A binder for this site on a TetR family transcriptional regulator from Microbacteriaceae faced a mixed chemical problem. Exposed leucines and a tyrosine lay among lysines, arginines and acidic residues, so it had to cover nonpolar surface without stranding the charges nearby. All structures and binding changes here were predicted by computation, and none was observed experimentally.

Target sequence: MTSTTSTRDLILDAFESIVIDNGERTATLDAVAKQAGVSKGGLLYHFASKNELVDGEIQRLTKLAEEEVAELMAAPDGMVSRFMRLSIAEDTPLDRAFTIASRLAQSGRYPNVIVALEKVENTWLRMLTDALGDPVVARMVLLMSDGLYYRSALFPSGENVTPDTDELLGAVDQLIAARSHR

Starting nanobody: QVQLVESGGGLAKPGGSLRLSCVATGTLYPKTIMGWYRQAPGKDRELVAEIDSDGDTDYADSVKGRFTISRDDAKNAVYLQMSDLKSEDTAVYYCNIFSFDISGGHLDDEEYWGQGTRVTVSS

Modelled complex:
Amino acid sequence: MTSTTSTRDLILDAFESIVIDNGERTATLDAVAKQAGVSKGGLLYHFASKNELVDGEIQRLTKLAEEEVAELMAAPDGMVSRFMRLSIAEDTPLDRAFTIASRLAQSGRYPNVIVALEKVENTWLRMLTDALGDPVVARMVLLMSDGLYYRSALFPSGENVTPDTDELLGAVDQLIAARSHR
Amino acid sequence: QVQLVESGGGLAKPGGSLRLSCVATGTLYPKTIMGWYRQAPGKDRELVAEIDSDGDTDYADSVKGRFTISRDDAKNAVYLQMSDLKSEDTAVYYCNIFSFDISGGHLDDEEYWGQGTRVTVSS
């Protein structure tokens, strides 16, 4: 197996770790280089500024979100069912990418991160709309997923994190039926 | 040859202010990362603040809200405005400029250090 982590990826991983552990403002170029085990010149070859590090995180988020869409479209238990079950934060690479993007967005220093997060949300909304056939219900499912995700991050004990997803999905089906004029 | 000329250090009282200046003589590569480091007696040198070519600033936790880094590209200068000084800020402060150019598809770089300027905050 020749799978290796590139120097570029090692630098992004270091950036993520510092932001998660200590906050965005502690992620100086000097600190990122030290954490990644590269010289300052080695870092600057890949990312010439902190804005370029942030752009690298946006690219990572976008790629992981696209891969998630592909996995949802192929889900044997149904795309909407899988989408709802994946709404629980589990420290996956995509969960880390959202955590980083959220921290960067909250700093107020990187407006393009907000644009990237909106694009991911709009992609999910479009996917749900196509699957459900009702754009109002699709938005309700997206907002429900956001709520589940937020609660799972706040209450990591697990028992408060996973409401009866089957009952929620049943309610979604009933709502679609009620809105359809058949 | 590039040389860094530091000024603005000295003695201050707790709660006081000082402004450090660092001016590079000579020609730098088009992009720079500028910063201030400090070294207190018996301690390792630590980053205080840095500012990149895009003007993005970052600070050590110990100085956040009290120190401000800025740059003047017309003068090839970097500044550290120090406010609300504490005895823990007593150190020798070093200007650092990392100058680089990657436009040719490979890195050209040079790093420069000042000789240090002493800041003493006496209670």

Numbering runs sequentially along each chain, without an antibody scheme. Every change was made in the nanobody, and each mutant was compared with the working design, the best so far.

## Mutant 1

Asp56Pro replaced a CDR2 residue that lay against target Lys50, formed a salt bridge with Arg109 and hydrogen-bonded to Tyr110. Phe100Met replaced a CDR3 ring resting on target Leu44 and Ala48. Predicted affinity was much lower. No reliable pose emerged, and either the lost charge or the lost ring could have been responsible.

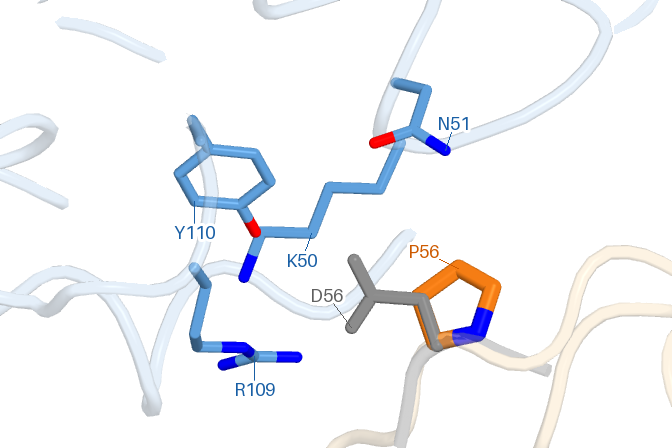
Asp56Pro overlaid on the earlier pose near target Lys50, Arg109 and Tyr110, with the old side chain gray, the new orange and the target blue. These views use one predicted model apiece and draw its polar contacts as dashes; the discussion ignores those that don't recur across predictions.

## Mutant 2

Glu50Leu altered a CDR2 residue that touched target Thr28 and Leu29 and hydrogen-bonded to the latter's backbone. Asp56Glu lengthened the partner of target Arg109. Computed binding went down sharply. The pose was unresolved, but leucine could not have made that hydrogen bond, and glutamate may have overreached.

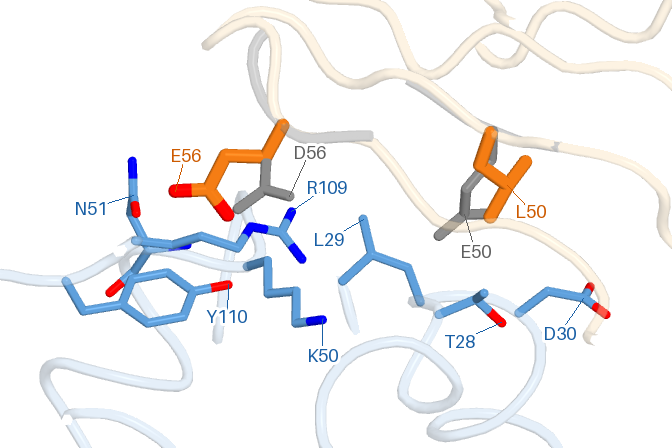
Glu50Leu and Asp56Glu overlaid on the earlier pose near target Thr28, Leu29, Lys50 and Arg109.

## Mutant 3

Asn96Pro and Gly105Asp changed CDR3 residues that only grazed target Lys40 and Tyr45, respectively. The pair was predicted to be very harmful, leaving no dependable pose. Such slight contacts did not explain this, although introducing proline or removing glycine can distort a backbone.

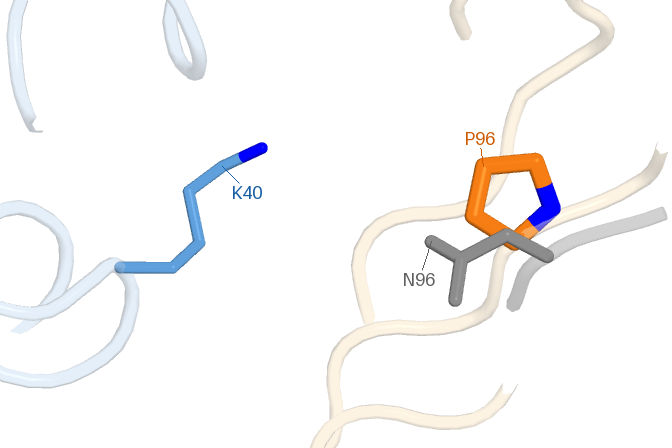
Asn96Pro beside target Lys40.

## Mutant 4

Tyr59Ile changed a CDR2 residue that brushed target Arg25, while Ile102Leu reshaped a CDR3 contact with target Tyr45. This mutant underperformed in silico. It could not be placed with confidence, so the cause remained open.

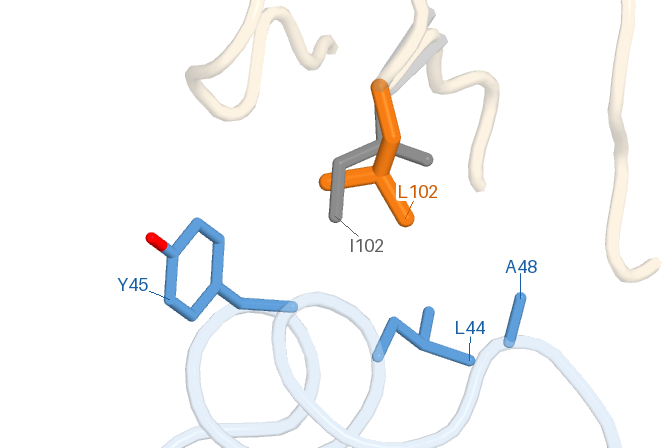
Ile102Leu near target Leu44, Tyr45 and Ala48.

## Mutant 5

Asp58Tyr replaced a CDR2 acid that touched target Thr28 and formed salt bridges with Lys50 and Arg109, though it sat near the like-charged Glu24. His106Leu altered a faint CDR3 contact with target Tyr45. Predicted affinity was lower. In a different pose, Tyr58 leaned on target Arg109 and Leu106 had no steady partner. The salt bridges had probably outweighed the repulsion.

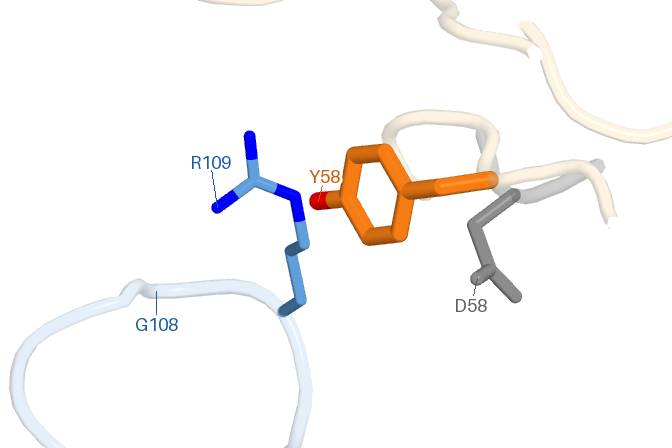
Asp58Tyr near target Gly108 and Arg109, with the old binder laid onto the new pose.

## Mutant 6

Asp54Asn neutralized a CDR2 residue hydrogen-bonded to target Ser49 and Asn51. Phe98Leu shrank a CDR3 side chain lying across target Lys40, Gly41 and Leu44. The mutant was predicted to bind far more weakly and had no trustworthy pose. Glycine leaves a flat helix surface, which a ring may have covered better than leucine.

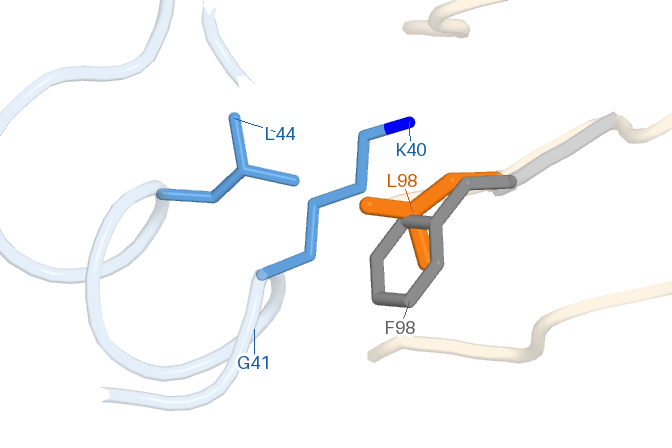
Phe98Leu near target Lys40, Gly41 and Leu44.

## Mutant 7

Phe100Gly removed the ring on target Leu44 and Ala48, and Ile102Val shortened the side chain on target Tyr45. Computed binding went down. Both new residues hardly reached the target. Nanobody Lys31 gained contacts with target Ala48 and Glu52, and nanobody Leu107 with Tyr45, but these apparently did not repay the lost nonpolar packing.

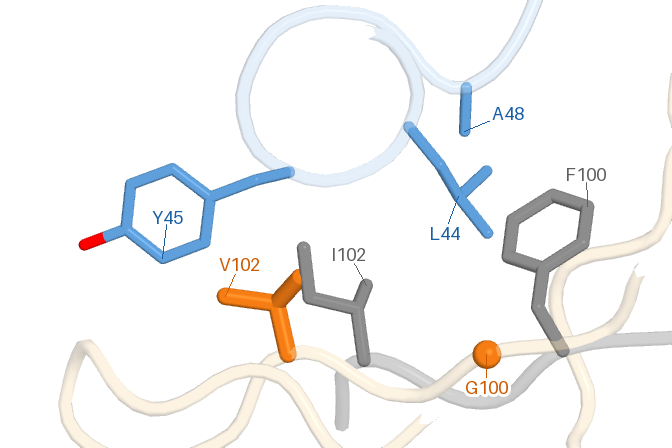
Phe100Gly and Ile102Val near target Leu44, Tyr45 and Ala48.

## Mutant 8

Glu50Val replaced the hydrogen-bond partner of the target's Leu29 backbone, and Phe98Asp replaced the ring over target Gly41 and Leu44. Predicted affinity was far lower, with no settled pose. Each change plausibly mismatched its surroundings, offering hydrocarbon to a polar group and charge to a nonpolar patch.

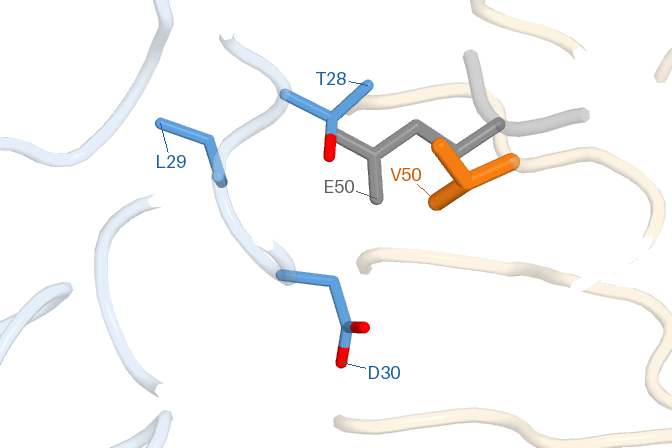
Glu50Val near target Thr28, Leu29 and Asp30.

## Mutant 9

Asp52Arg reversed the charge of a CDR2 residue hydrogen-bonded to the target's Lys50 backbone. Asp58Ala removed the salt bridges to target Lys50 and Arg109. The mutant underperformed badly in silico. Its pose was uncertain, but a more positive loop probably suited these basic residues poorly.

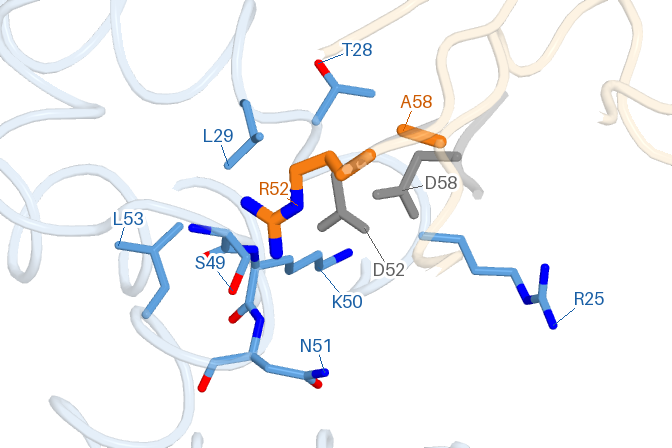
Asp52Arg and Asp58Ala overlaid on the earlier pose near target Thr28, Ser49, Lys50 and Asn51.

## Mutant 10

Asp52Leu made the partner of the target's Lys50 backbone nonpolar, and Phe98Tyr added a hydroxyl to the ring on target Lys40, Gly41 and Leu44. Computed binding went down steeply, and no convincing pose was found. A missing hydrogen bond or a crowded hydroxyl could each have contributed.

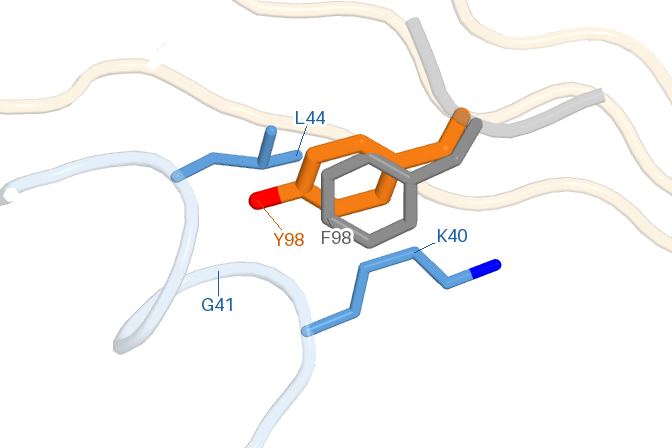
Phe98Tyr near target Lys40, Gly41 and Leu44.

## Mutant 11

Thr57Pro changed a CDR2 residue whose backbone hydrogen-bonded to target Arg109. Asp108Ser changed a CDR3 residue with no lasting target contact. The pair was predicted to be helpful, and this became the working design. Pro57 kept the backbone bond and Ser108 stayed unengaged. New hydrogen bonds joined nanobody Asp56 to target Asn51, and the nanobody's Gly105 backbone to target Tyr45, suggesting an indirect benefit from loop adjustment.

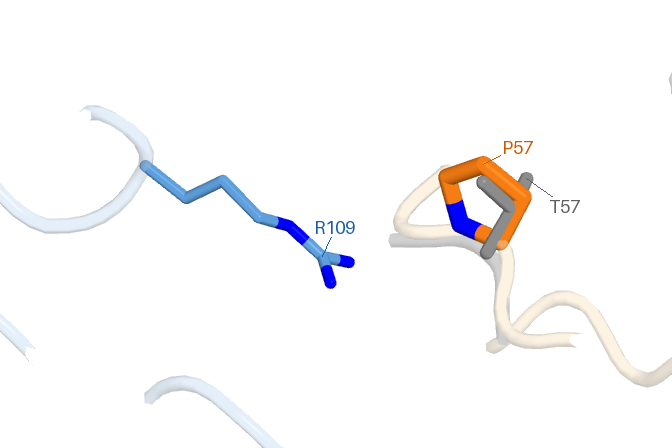
Thr57Pro beside target Arg109.

## Mutant 12

Ile33Val trimmed a CDR1 side chain nestled against target Leu29 and Leu44. Pro57Asp changed the residue whose backbone held target Arg109. This mutant was predicted to bind more tightly and became the working design.

Val33 retained both leucine contacts, while Asp57 kept the backbone bond and added salt bridges with target Arg25 and Arg109. Nanobody Asp56 exchanged target Asn51 for Lys50 and Arg109, and nanobody Asp58 settled against target Arg25. Better charge pairing was the likely reason, although neither change was tested alone.

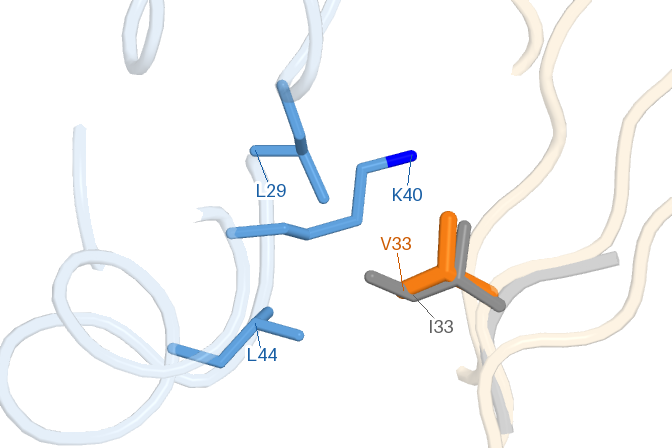
Ile33Val near target Leu29, Lys40 and Leu44.

## Mutant 13

Phe98Leu again replaced the ring across target Lys40, Gly41 and Leu44, this time with Leu107Ser, at a CDR3 residue also touching Gly41. Predicted affinity was lower. Leu98 kept target Lys40 and Leu44, and Ser107 touched target Tyr45 instead. Neither covered Gly41, which may have accounted for the loss.

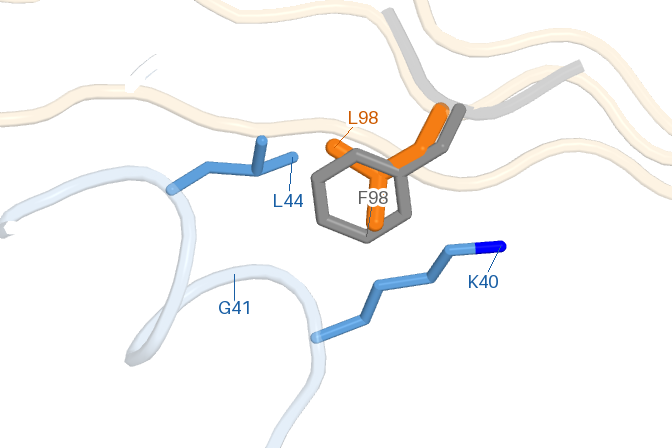
Phe98Leu near target Lys40, Gly41 and Leu44.

## Mutant 14

Asp57Tyr replaced the acid paired with target Arg25 and Arg109, and Ile102Tyr enlarged the side chain on target Tyr45. Together they were predicted to be very harmful. Tyr57 rested on Arg25 and kept its backbone bond, but could form no salt bridges. Tyr102 still met Tyr45, yet nanobody Gly105 lost its hydrogen bond there. Both losses probably mattered.

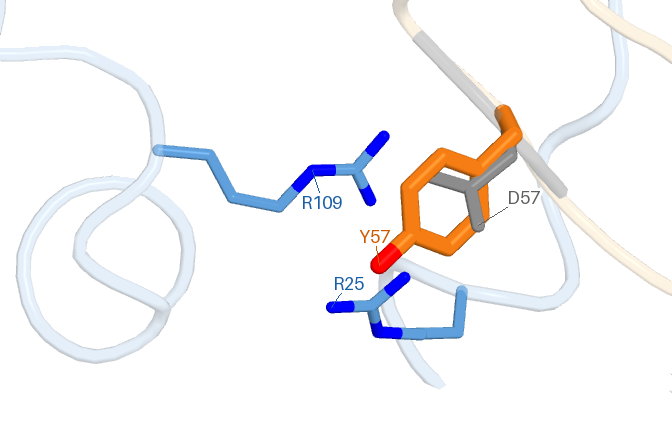
Asp57Tyr near target Arg25 and Arg109.

## Mutant 15

Glu50Tyr replaced an acid that by now bonded to the backbones of target Leu29 and Asp30 and paired with Lys40. Phe98Asp again exchanged the ring on target Gly41 and Leu44 for a charge. Computed binding went down greatly. No credible pose remained, perhaps because a polar anchor and a nonpolar one vanished together.

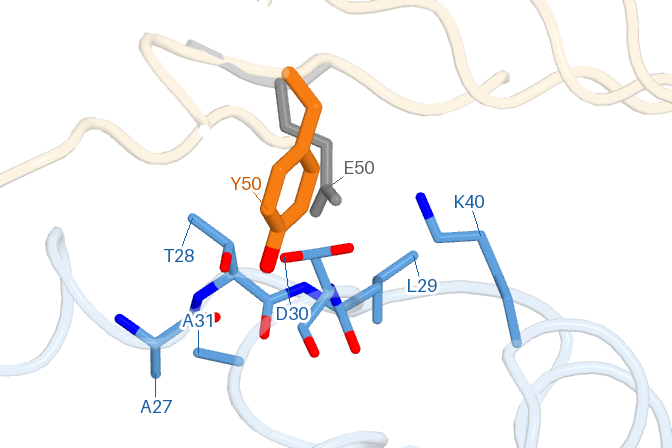
Glu50Tyr overlaid on the earlier pose near target Thr28, Leu29, Asp30 and Lys40.

## Mutant 16

Val33Arg changed the residue against target Leu29 and Leu44, while Asp56Glu extended the acid beside target Lys50 and Arg109. Predicted affinity was much lower, and the pose was undetermined. A long, charged arginine seemed ill suited to the leucines, though Asp56Glu, also present in mutant 2, may have shared the blame.

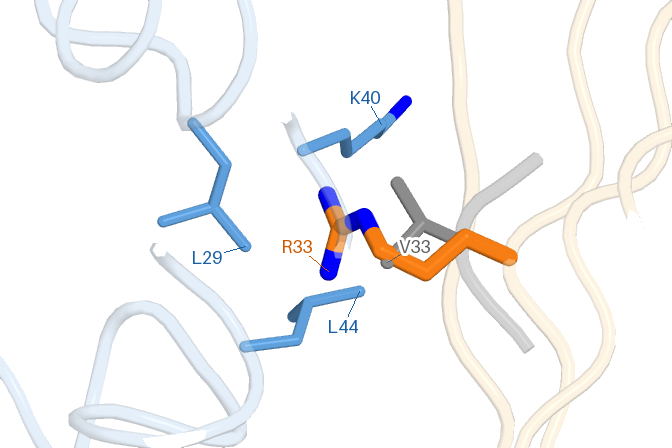
Val33Arg near target Leu29, Lys40 and Leu44.

## Mutant 17

Asp52Gln changed a residue touching target Ser49 and hydrogen-bonded to the Lys50 backbone. Asp54Asn changed the partner of target Ser49 and Asn51. The pair was predicted to be harmless, with no clear gain, so the working design stood.

Gln52 kept the backbone bond and touched target Leu29, whereas Asn54 merely brushed Asn51. Nanobody Asp56 shifted toward target Arg109 and Asp58 toward Lys50, while Val33 and Ile102 lost contact with target Leu44 and Tyr45, respectively. These two charges thus seemed dispensable, which cast suspicion on Phe98Leu in mutant 6.

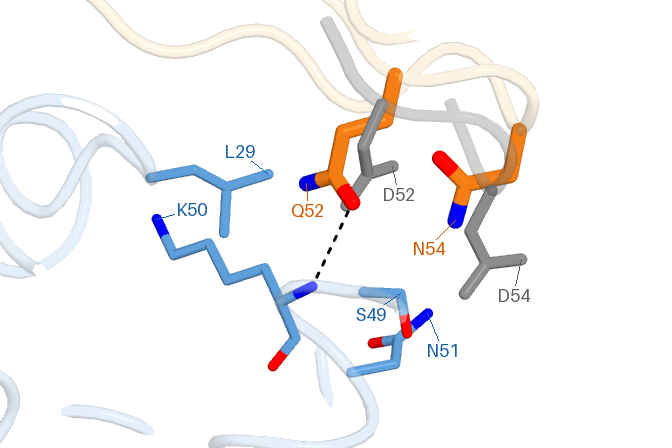
Asp52Gln and Asp54Asn near target Leu29, Ser49, Lys50 and Asn51.

## What the predictions favored

The best design was mutant 12, carrying Ile33Val, Thr57Asp and Asp108Ser relative to the start. Its predicted affinity was far higher than the starting nanobody's, and its interface was modelled with moderate confidence.

Final nanobody: QVQLVESGGGLAKPGGSLRLSCVATGTLYPKTVMGWYRQAPGKDRELVAEIDSDGDDDYADSVKGRFTISRDDAKNAVYLQMSDLKSEDTAVYYCNIFSFDISGGHLSDEEYWGQGTRVTVSS

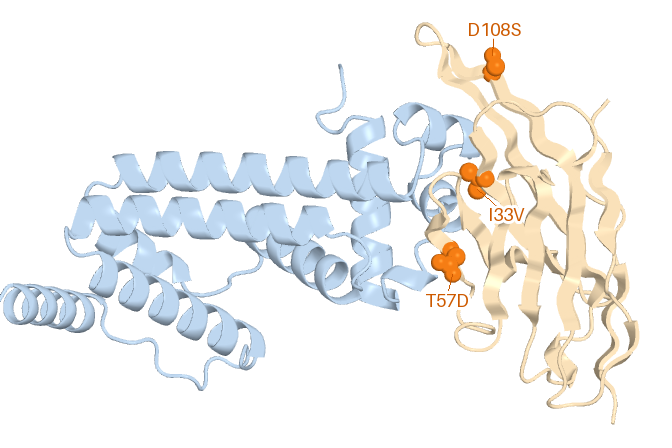
The final complex, with the target pale blue, the nanobody pale orange and side chains that differ from the start as orange spheres.

The predictions favored aspartates at nanobody positions 56 to 58, facing target Arg25, Lys50 and Arg109, and a glutamate at 50 to meet target Lys40 and the backbone of Leu29 and Asp30. Nanobody position 52 appeared to need a hydrogen-bond acceptor, though not a charge, and 54 tolerated an amide.

On the nonpolar side, they favored a compact aliphatic residue at nanobody position 33 against target Leu29 and Leu44. Nanobody Phe98, Phe100, Ile102 and Leu107 covered the target from Lys40 to Ala48, helped by the Gly105 backbone bond to Tyr45.

Because changes came in pairs, these preferences remained inferences. The predictions argued against shrinking the CDR3 hydrophobic residues, placing charge against the target's leucines, and giving up the acids at nanobody positions 50 and 56 to 58.